Biochemist: The target is a core-binding (CB) domain-containing protein from Gammaproteobacteria: MVESEFEYIEFLVQGGLQNNSAYSYGRYLEAVSRHLDINLNRSTVASDRQVREILARLSETNLAERYKNNCGTALRAYLRFLGQEQSEFRYPEEISNPGNFVEGAIKQITVNSYERDRKARNKAIEIHGLNCFVCTMNFEKIYGEIGIGFIHVHHLIPLHTIDNTYQVNPEKDLVPICPNCHAMLHRSNKPPTIEQLKDAMRKQKSI

The starting binder is an antibody Fv: VH: QVQLQESGPGLVKPSETLSLTCTVSGSSLSKWEAHWVRQPPGKGLEGLGVILTTVFFFYNSALMSRVTISKDNSKSQVSLKMSSLTAADTAVYYCAREDSPPDEWVWGQGTTVTVSS VL: DIQMTQSPSSLSASLGDRVTISCSASQGDLEELNWYQQKPDGTVKLLIYYTSNEASGVPSRFSGSGSGTDYTLTISSLQPEDIATYYCQQTMNPPITFGGGTKLEIK

Folding the sequences together gives this model.
């Protein structure tokens, strides 16, 4: 049995695969399940290791190599499908460089910026505290010991609007933001202001 | 016991739209693939398409612009619509269901469609 | 598109004969090939699925084999009720395609 096979096929089509090709991927998953007499689901296809073990069992069969390769391609795509909820979740991590998503693209430059930003961050936390500027949550109060000292810092001035010589002022340029509110500020290419996000929350509470 | 029954107009004029209905009894329609297949007189079987849940797949790319397949679970019906009919579309039209495991393929009896002026 | 070529296109055999029908794919290693029986009245039934598995209620005289591009349906001892046209079908790579059919008659 293949769990969520129709949803998997739809995931492939939404990701840009042609409908007929996506249908074939579903057929190859059924083939893996049938030839190995296993159920394919979140518990049996949870890691690259489990996928390699399944494919090793398949390699021991007398089936044609192209057929087995296609089964492998479908099974790796199924692992991505089952893990999409985890991979689509944006970690509420600190963004040291202003703008959108920066992590893997500018690693060396980011490291140098992190050292300057770390001093500015620490100063901003010393000045403003650890409560989120939008929703006021405090991680230590909610999560106890694991939440001690945890907060993100958000840059109020878009860095693309200032020159290379501008020095960050921790008191007026940086504010503490929880990961949830930080993610909301970065949902679009035109982020709301802190006050706009607060207003949205107030309007929702009045309903 | 699962049974499939096709119904349709029998005789249709060229350039019109064919509407066929497959009624399913003995099981829920929502959990299987529903196929449409046709057979022109004296010729072999030709797949038209399949519908899963809401996603519809063409088996015959030459017919892609003229064929629509849909499901109505509340009526236990699968529908085929084919526009711009010609005499070449004269055939027996079958609906079929594929269950998982696929050893439960069930075909309808077929309905004859004649496209003639 | 994968074209399925059946041979022979028609066949006459005697009761009790072993009958073999071939199906060849234009490309690919399919491994999943179905065989259907269409009776003279037009009713269609699945005989073999996944190359070699007998469908429910199918007599044991029907068997399937093959791999890659070449597949075979065998009737080990022909019976009167086996008068039909037989079709192969590939389902792995849409468009799903059928063979041209083999019309089986009894002498």
């Amino acid at each position: 049995m293949v769990e969520s096979e129709f949803e998997y096929i739809e995931f492939l089509v939404q990701g840009g695969l042609q409908n007929n090709s996506a249908y074939s991927y579903g057929r190859y998953l059924e083939a893996v399940s049938r030839h190995l007499d296993i159920n394919l689901n979140r518990s049996t296809v949870a890691s690259d290791r489990q996928v390699r073990e399944i494919l090793a069992r398949l390699s021991e069969t007398n089936l044609a190599e192209r057929y087995k390769n296609n089964c492998g391609t479908a099974l790796r795509a199924y692992l991505r499908f089952l893990g999409q909820e985890q991979s689509e979740f944006r970690y509420p991590e600190e963004i040291s460089n202003p703008g959108n998503f920066v992590e893997g693209a500018i690693k060396q430059i980011t490291v140098n910026s992190y050292e300057r930003d770390r001093k500015a961050r620490n100063k901003a936390i010393e000045i403003h505290g650890l409560n989120c500027f939008v929703c006021t949550m405090n991680f230590e109060k909610i999560y106890g010991e694991i939440g001690i000292g945890f907060i993100h810092v958000h840059h109020l001035i878009p860095l693309h609007t200032i020159d290379n010589t501008y020095q960050v002022n921790p008191e007026k340029d940086l504010v503490p933001i929880c990961p949830n509110c930080h993610a909301m500020l970065h949902r679009s290419n035109k982020p709301p202001t802190i006050e706009q996000l607060k207003d949205a929350m107030r309007k929702q509470k009045s309903i | 016991q699962v049974q499939l029954q096709e119904s349709g107009p029998g005789l249709v004029k060229p350039s019109e739209t064919l509407s066929l209905t497959c009624t399913v009894s003995g099981s829920s329609l929502s959990k299987w693939e529903a196929h449409w297949v046709r057979q022109p007189p004296g010729k072999g079987l030709e797949g038209l398409g399949v519908i899963l849940t809401t996603v519809f797949f063409f088996y015959n790319s030459a017919l892609m612009s003229r064929v629509t397949i849909s499901k109505d679970n509340s009526k236990s019906q699968v529908s085929l619509k084919m526009s711009s009919l010609t005499a070449a579309d004269t055939a027996v039209y079958y609906c079929a269901r594929e269950d998982s495991p696929p050893d439960e393929w069930v075909w309808g009896q077929g309905t004859t469609v004649t496209v003639s002026s | 598109d994968i074209q399925m070529t059946q041979s022979p296109s028609s066949l006459s055999a005697s009761l009790g004969d072993r009958v073999t029908i071939s199906c060849s794919a234009s490309q690919g290693d399919l491994e999943e090939l179905n065989w259907y029986q269409q009776k003279p009245d037009g009713t269609v039934k699945l005989l073999i699925y996944y190359t070699s598995n007998e469908a429910s209620g199918v007599p044991s005289r029907f068997s399937g084999s093959g791999s890659g591009t070449d597949y075979t349906l065998t009737i080990s001892s022909l019976q009167p009720e086996d008068i039909a046209t037989y079709y192969c079908q590939q389902t792995m790579n849409p468009p799903i395609t059928f063979g041209g059919g083999t019309k089986l008659e009894i002498k």

Where do they meet?

Structural biologist: On a largely helical surface, with aromatic Phe6, Tyr23, Tyr28 and Tyr67 alongside charged Arg27, Glu30 and Arg34. Target residues have no prefix; H: and L: mark the binder's heavy and light chains, each numbered sequentially. All structures and binding effects here are predictions, and experiments might disagree.

Biochemist: True or false: L:E31R/N93F changes predicted binding very little.

Structural biologist: True. In CDR-L1, L:Glu31 lies against Leu63 and Tyr67, whereas arginine sits against the like-charged Arg34. In CDR-L3, L:Asn93 grazes Ser24 and Tyr28, while phenylalanine packs against both, plus Arg27 and Tyr67. Repulsion and extra packing may cancel. The starting design remains the running best.

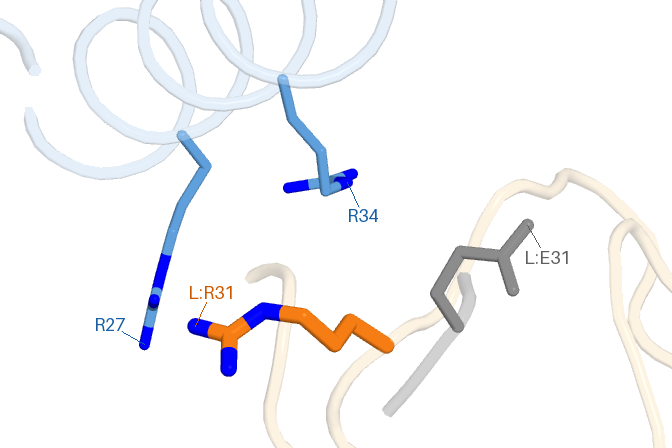
L:E31R near Arg27 and Arg34, with the old side chain gray, the new one orange and target residues blue. Dashes in these pictures mark polar contacts in a single prediction; the text counts only contacts that most of the models share.

Biochemist: What affinity change is expected for H:F57T/E98L?

Structural biologist: None to speak of. Threonine gives up the packing of H:Phe57, in CDR-H2, against Asn19 and Tyr23. Leucine removes the salt bridge from H:Glu98, in CDR-H3, to Arg27. The contacts don't explain why these losses are tolerated.

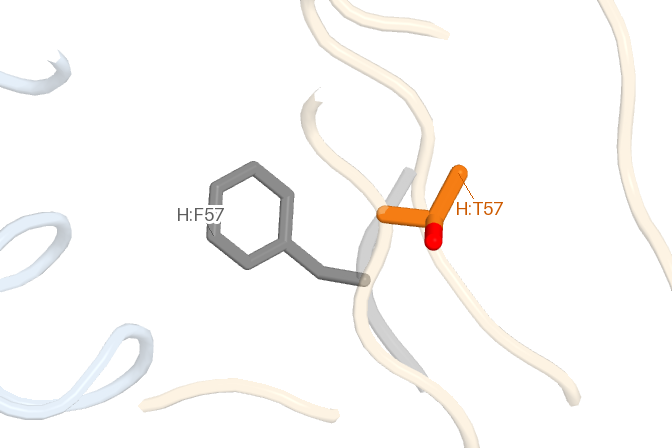
H:F57T, with no target residue close enough to draw.

Biochemist: How does H:L52I affect the computed favourability of binding?

Structural biologist: It is essentially unaffected. Both isomers fit this CDR-H2 position against Phe6, Ile9 and Tyr23, so the hydrophobic patch seems to accept either shape. H:Val55 also reaches Glu10.

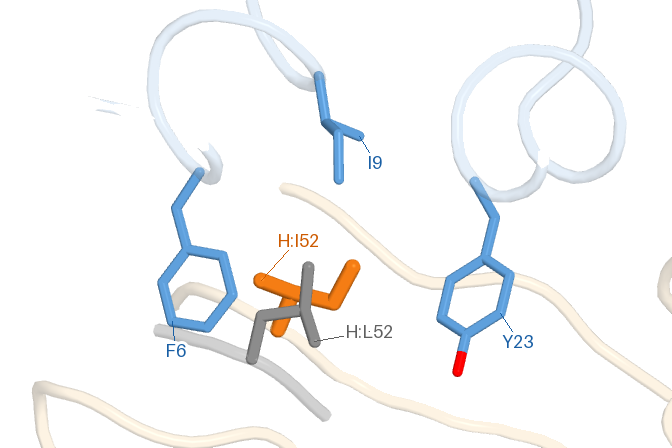
H:L52I beside Phe6, Ile9 and Tyr23.

Biochemist: Does L:D29I impair predicted binding?

Structural biologist: No; it is left intact. L:Asp29 in CDR-L1 rests on Ala64, while isoleucine only brushes Tyr67. L:Leu30 picks up Tyr28, Arg34 and Tyr67 as L:Glu31 lets go of Tyr67, apparently an even trade. The starting design stays.

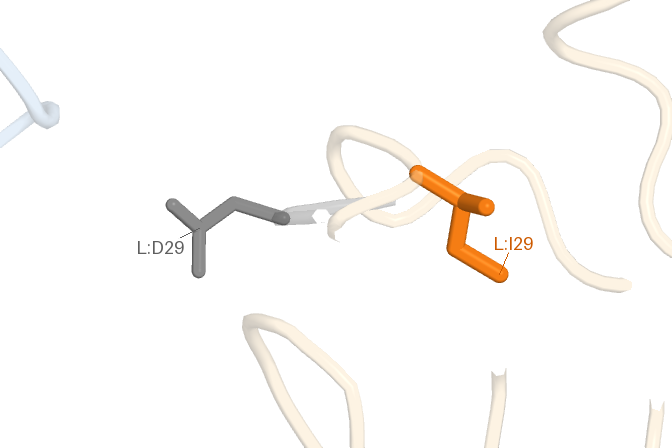
L:D29I, with no target residue near enough to show.

Biochemist: True or false: H:E98S/L:M92W hardly changes predicted binding.

Structural biologist: False; it deteriorates, and the variant has no reliable docked structure. Serine cannot keep the Arg27 salt bridge. Tryptophan may be too bulky where L:Met92, in CDR-L3, nestles among Arg27, Tyr28 and Tyr67, but neither substitution can be blamed alone.

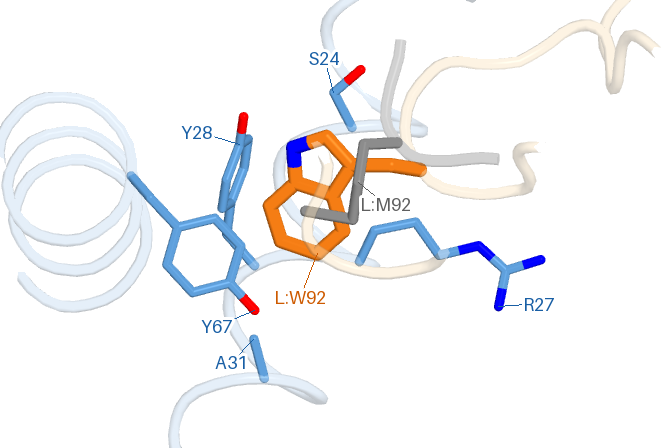
L:M92W laid onto the earlier pose, near Ser24, Arg27, Tyr28 and Tyr67.

Biochemist: What is the expected affinity change for L:E32F?

Structural biologist: An increase, making this the running best. L:Glu32 in CDR-L1 forms a salt bridge with Arg34; phenylalanine instead lies across Arg27, Glu30 and Ala31. Covering alanine and the nonpolar stems of charged side chains probably outweighs the ion pair. L:Glu31 also gains a hydrogen bond to His35, and L:Asp29 meets Tyr67.

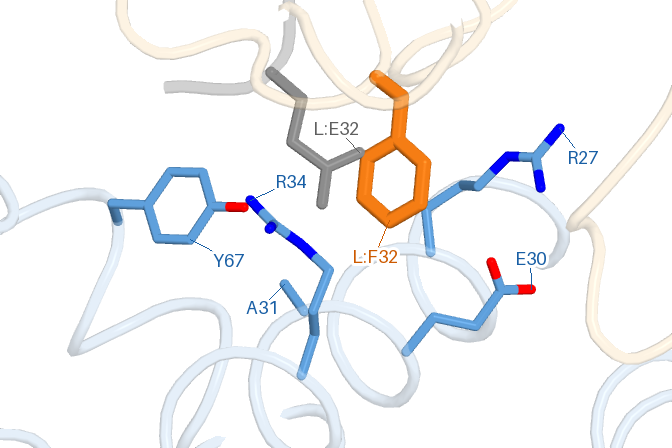
L:E32F near Arg27, Glu30, Ala31 and Arg34.

Biochemist: How does computed binding favourability respond to H:L52P/L:D29S?

Structural biologist: It goes down, so we keep the running best. Proline holds Phe6 but loses leucine's contact with Ile9, while serine touches Tyr67 as aspartate does. The L:Thr91 hydrogen bond to Arg27 also disappears. Proline's shorter reach and rigid backbone are plausible causes, though unproven.

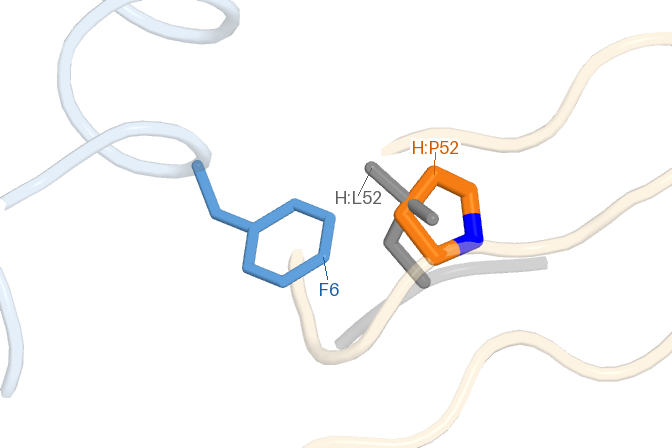
H:L52P beside Phe6.

Biochemist: Does H:K31R/E33N impair modelled binding?

Structural biologist: Yes, so it is dropped. Both positions are in CDR-H1. H:Lys31 packs against Phe6 and Glu7 and pairs with the latter's charge; arginine merely skims Phe6. Asparagine keeps H:Glu33's Phe6 contact but loses its packing and hydrogen bond with Tyr23. CDR-H2 contacts reshuffle too, so the cause may be shared.

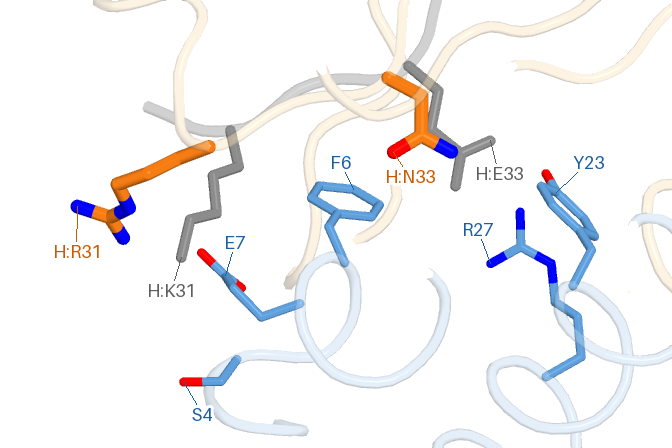
H:K31R/E33N near Phe6, Glu7, Tyr23 and Arg27.

Biochemist: True or false: L:T91E makes little difference to predicted binding.

Structural biologist: False; it weakens, and threonine stays. L:Thr91 in CDR-L3 hydrogen-bonds to Arg27 through backbone and side chain. Glutamate keeps the backbone bond and forms a salt bridge, and H:Glu33 gains one too. The contacts alone don't explain the loss; crowding and desolvating carboxylates around one arginine may be costly.

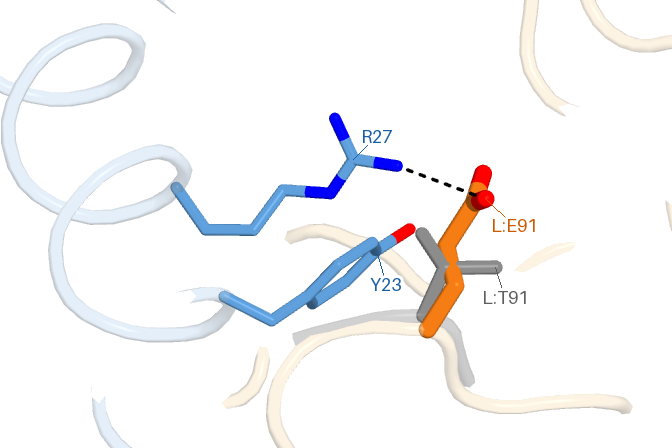
L:T91E beside Tyr23 and Arg27.

Biochemist: What affinity change do you expect from H:T54R/L:M92V?

Structural biologist: A predicted decrease, so it is set aside. In CDR-H2, H:Thr54 scarcely meets Glu10, and arginine adds a backbone hydrogen bond there but no salt bridge. Valine keeps L:Met92's backbone bond to Ser24 and its Tyr28 packing, but loses Arg27 and Tyr67. L:Thr91 and L:Glu31 each lose a hydrogen bond. Valine may be too short, though its effect isn't isolated.

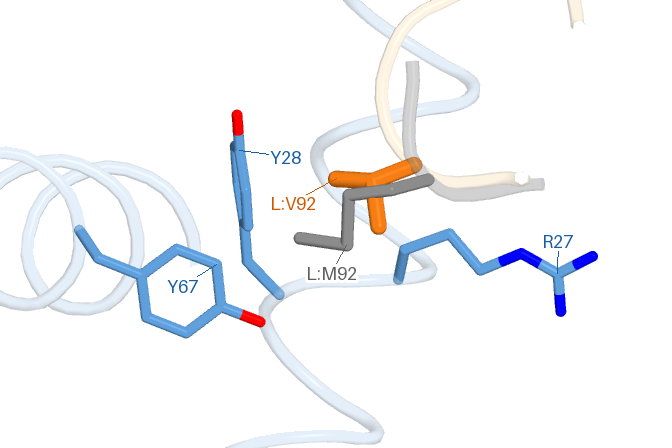
L:M92V near Arg27, Tyr28 and Tyr67.

Biochemist: How is the computed favourability of binding affected by L:M92L?

Structural biologist: It goes up, and leucine joins L:Phe32 in the running best. It keeps the Ser24 backbone bond and packs against Arg27 and Tyr28, though not Tyr67, while H:Glu33 gains a salt bridge to Arg27. Leucine plausibly reaches far enough while giving up less flexibility on binding than methionine.

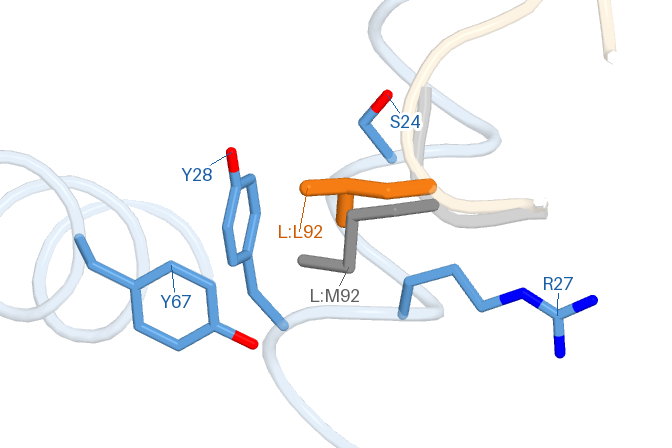
L:M92L among Ser24, Arg27, Tyr28 and Tyr67.

Biochemist: Does H:E98D/L:P95I impair predicted binding?

Structural biologist: Yes, and it is not kept. Aspartate still pairs with Arg27 but sits near the like-charged Glu30. L:Pro95 in CDR-L3 grazes Asn20, and isoleucine finds no stable partner. The binder shifts, with L:Glu31 losing its hydrogen bonds to His35 and Tyr67. Repulsion or a loosened loop could be responsible.

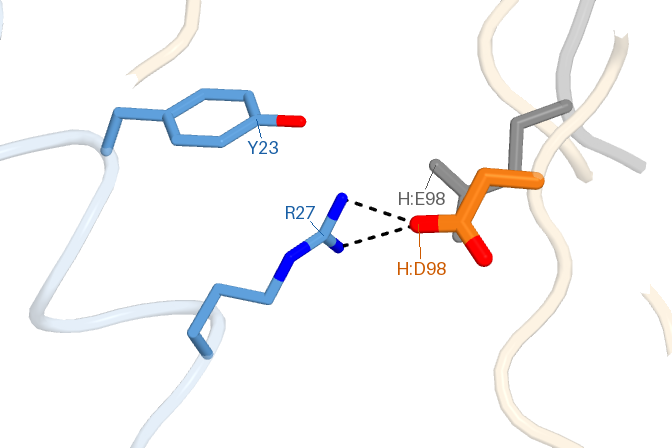
H:E98D near Tyr23 and Arg27.

Biochemist: True or false: H:F58T/S100R leaves predicted binding much the same.

Structural biologist: False; it improves, and both substitutions enter the running best. Either residue at H:58, in CDR-H2, only brushes Asn20. H:Ser100 in CDR-H3 has no lasting contact, whereas arginine forms salt bridges with Glu5 and Glu30, packs against Phe6 and hydrogen-bonds to Tyr23. That network could outweigh the nearby positive charge of Arg27, but no variant separates the two substitutions.

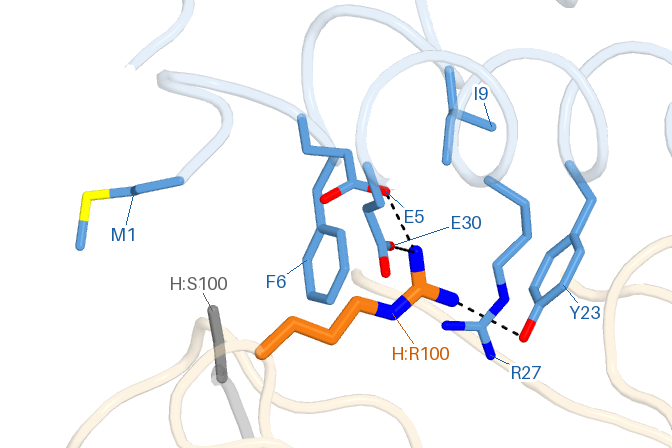
H:S100R among Glu5, Phe6, Tyr23, Arg27 and Glu30.

Biochemist: What is the expected affinity change for L:P94K?

Structural biologist: A decrease, so proline stays. The ring of L:Pro94, in CDR-L3, rests against Asn20 and Tyr23; lysine just grazes Ser24. H:Leu52 also loses Tyr23, and H:Thr53 its hydrogen bond to Glu10. A flexible, charged chain seems a poor replacement for that compact ring.

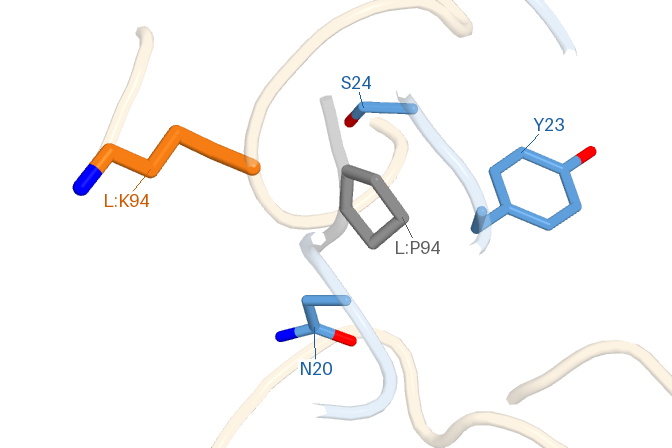
L:P94K near Asn20, Tyr23 and Ser24.

Biochemist: How does L:F32E affect the modelled favourability of binding?

Structural biologist: It goes down, so phenylalanine stays. Glutamate restores the Arg34 salt bridge and still touches Arg27, but stops packing against Glu30 and Ala31 and puts negative charge beside Glu30. L:Glu31 loses its His35 bond. Swaps in both directions thus favor the ring.

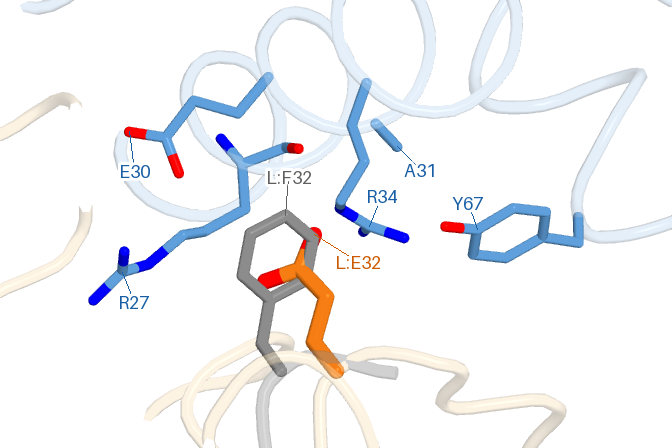
L:F32E near Arg27, Glu30, Ala31 and Arg34.

Biochemist: Does H:T53L impair predicted binding?

Structural biologist: No; it holds steady, and the running best stands. H:Thr53 in CDR-H2 hydrogen-bonds to Glu10. Leucine bonds there through its backbone instead and packs against Phe6, Glu7 and Glu10. H:Leu52 loses Tyr23 and L:Asp29 loses Tyr67, perhaps offsetting the gain.

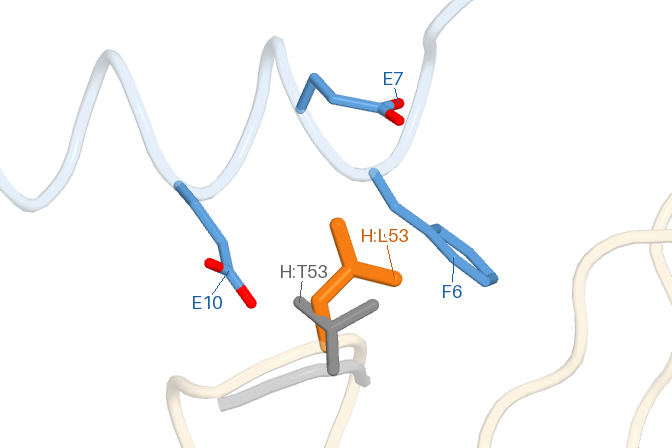
H:T53L beside Phe6, Glu7 and Glu10.

Biochemist: True or false: H:E98F/L:D29I changes predicted binding very little.

Structural biologist: False; it deteriorates. Phenylalanine forfeits the Arg27 salt bridge, and isoleucine loses aspartate's Tyr67 contact. Neighbouring residues take up Tyr67, but H:Arg100 and L:Glu31 lose hydrogen bonds. Leucine at H:98 and L:D29I are each tolerated in earlier variants, so the ring's bulk or the changed surroundings may matter.

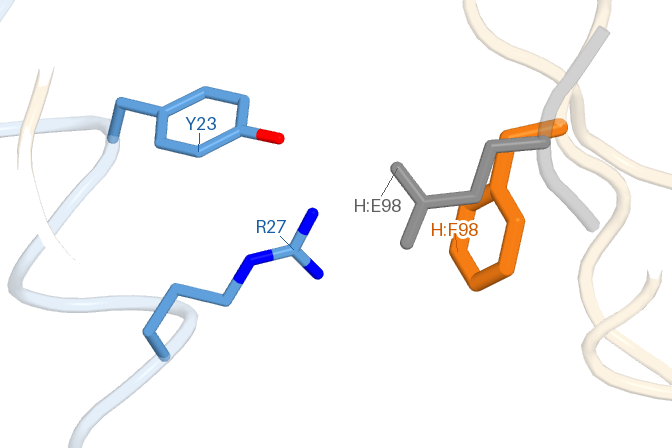
H:E98F near Tyr23 and Arg27.

Biochemist: Which design is best overall?

Structural biologist: The one carrying H:F58T/S100R/L:E32F/M92L. It is predicted to bind far better than the start, with a confidently modelled interface. Its sequence is: VH: QVQLQESGPGLVKPSETLSLTCTVSGSSLSKWEAHWVRQPPGKGLEGLGVILTTVFFTYNSALMSRVTISKDNSKSQVSLKMSSLTAADTAVYYCAREDRPPDEWVWGQGTTVTVSS VL: DIQMTQSPSSLSASLGDRVTISCSASQGDLEFLNWYQQKPDGTVKLLIYYTSNEASGVPSRFSGSGSGTDYTLTISSLQPEDIATYYCQQTLNPPITFGGGTKLEIK

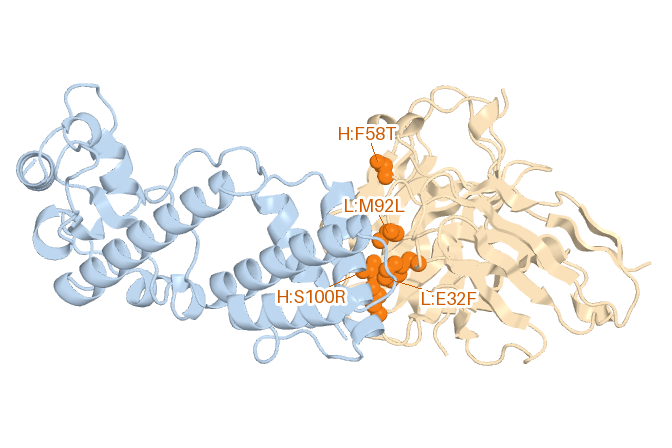
The final complex, with the target pale blue, the binder pale orange and side chains that differ from the start as orange spheres.

Biochemist: What does this target want from a binder?

Structural biologist: The predictions favor close packing around Tyr23 and Arg27: an aromatic ring at L:32 over Arg27, Glu30 and Ala31, leucine at L:92 against Arg27 and Tyr28, and proline at L:94 against Tyr23. Leucine or isoleucine suits H:52 on the Phe6 and Ile9 patch. The best design also has H:Arg100, introduced with H:Thr58, bridging Glu5 and Glu30, and hydrogen bonds from L:Thr91 to Arg27, H:Glu33 to Tyr23 and L:Glu31 to His35 and Tyr67. H:Glu98 pairs with Arg27, although one variant manages without it.

The predictions disfavor glutamate at L:32 or L:91, despite the salt bridges it forms, and lysine at L:94. Tryptophan or valine at L:92, proline at H:52 and asparagine at H:33 are suspect, but appear only alongside other substitutions. On this surface, a charge seems to help only when it suits all its neighbours and preserves the packing.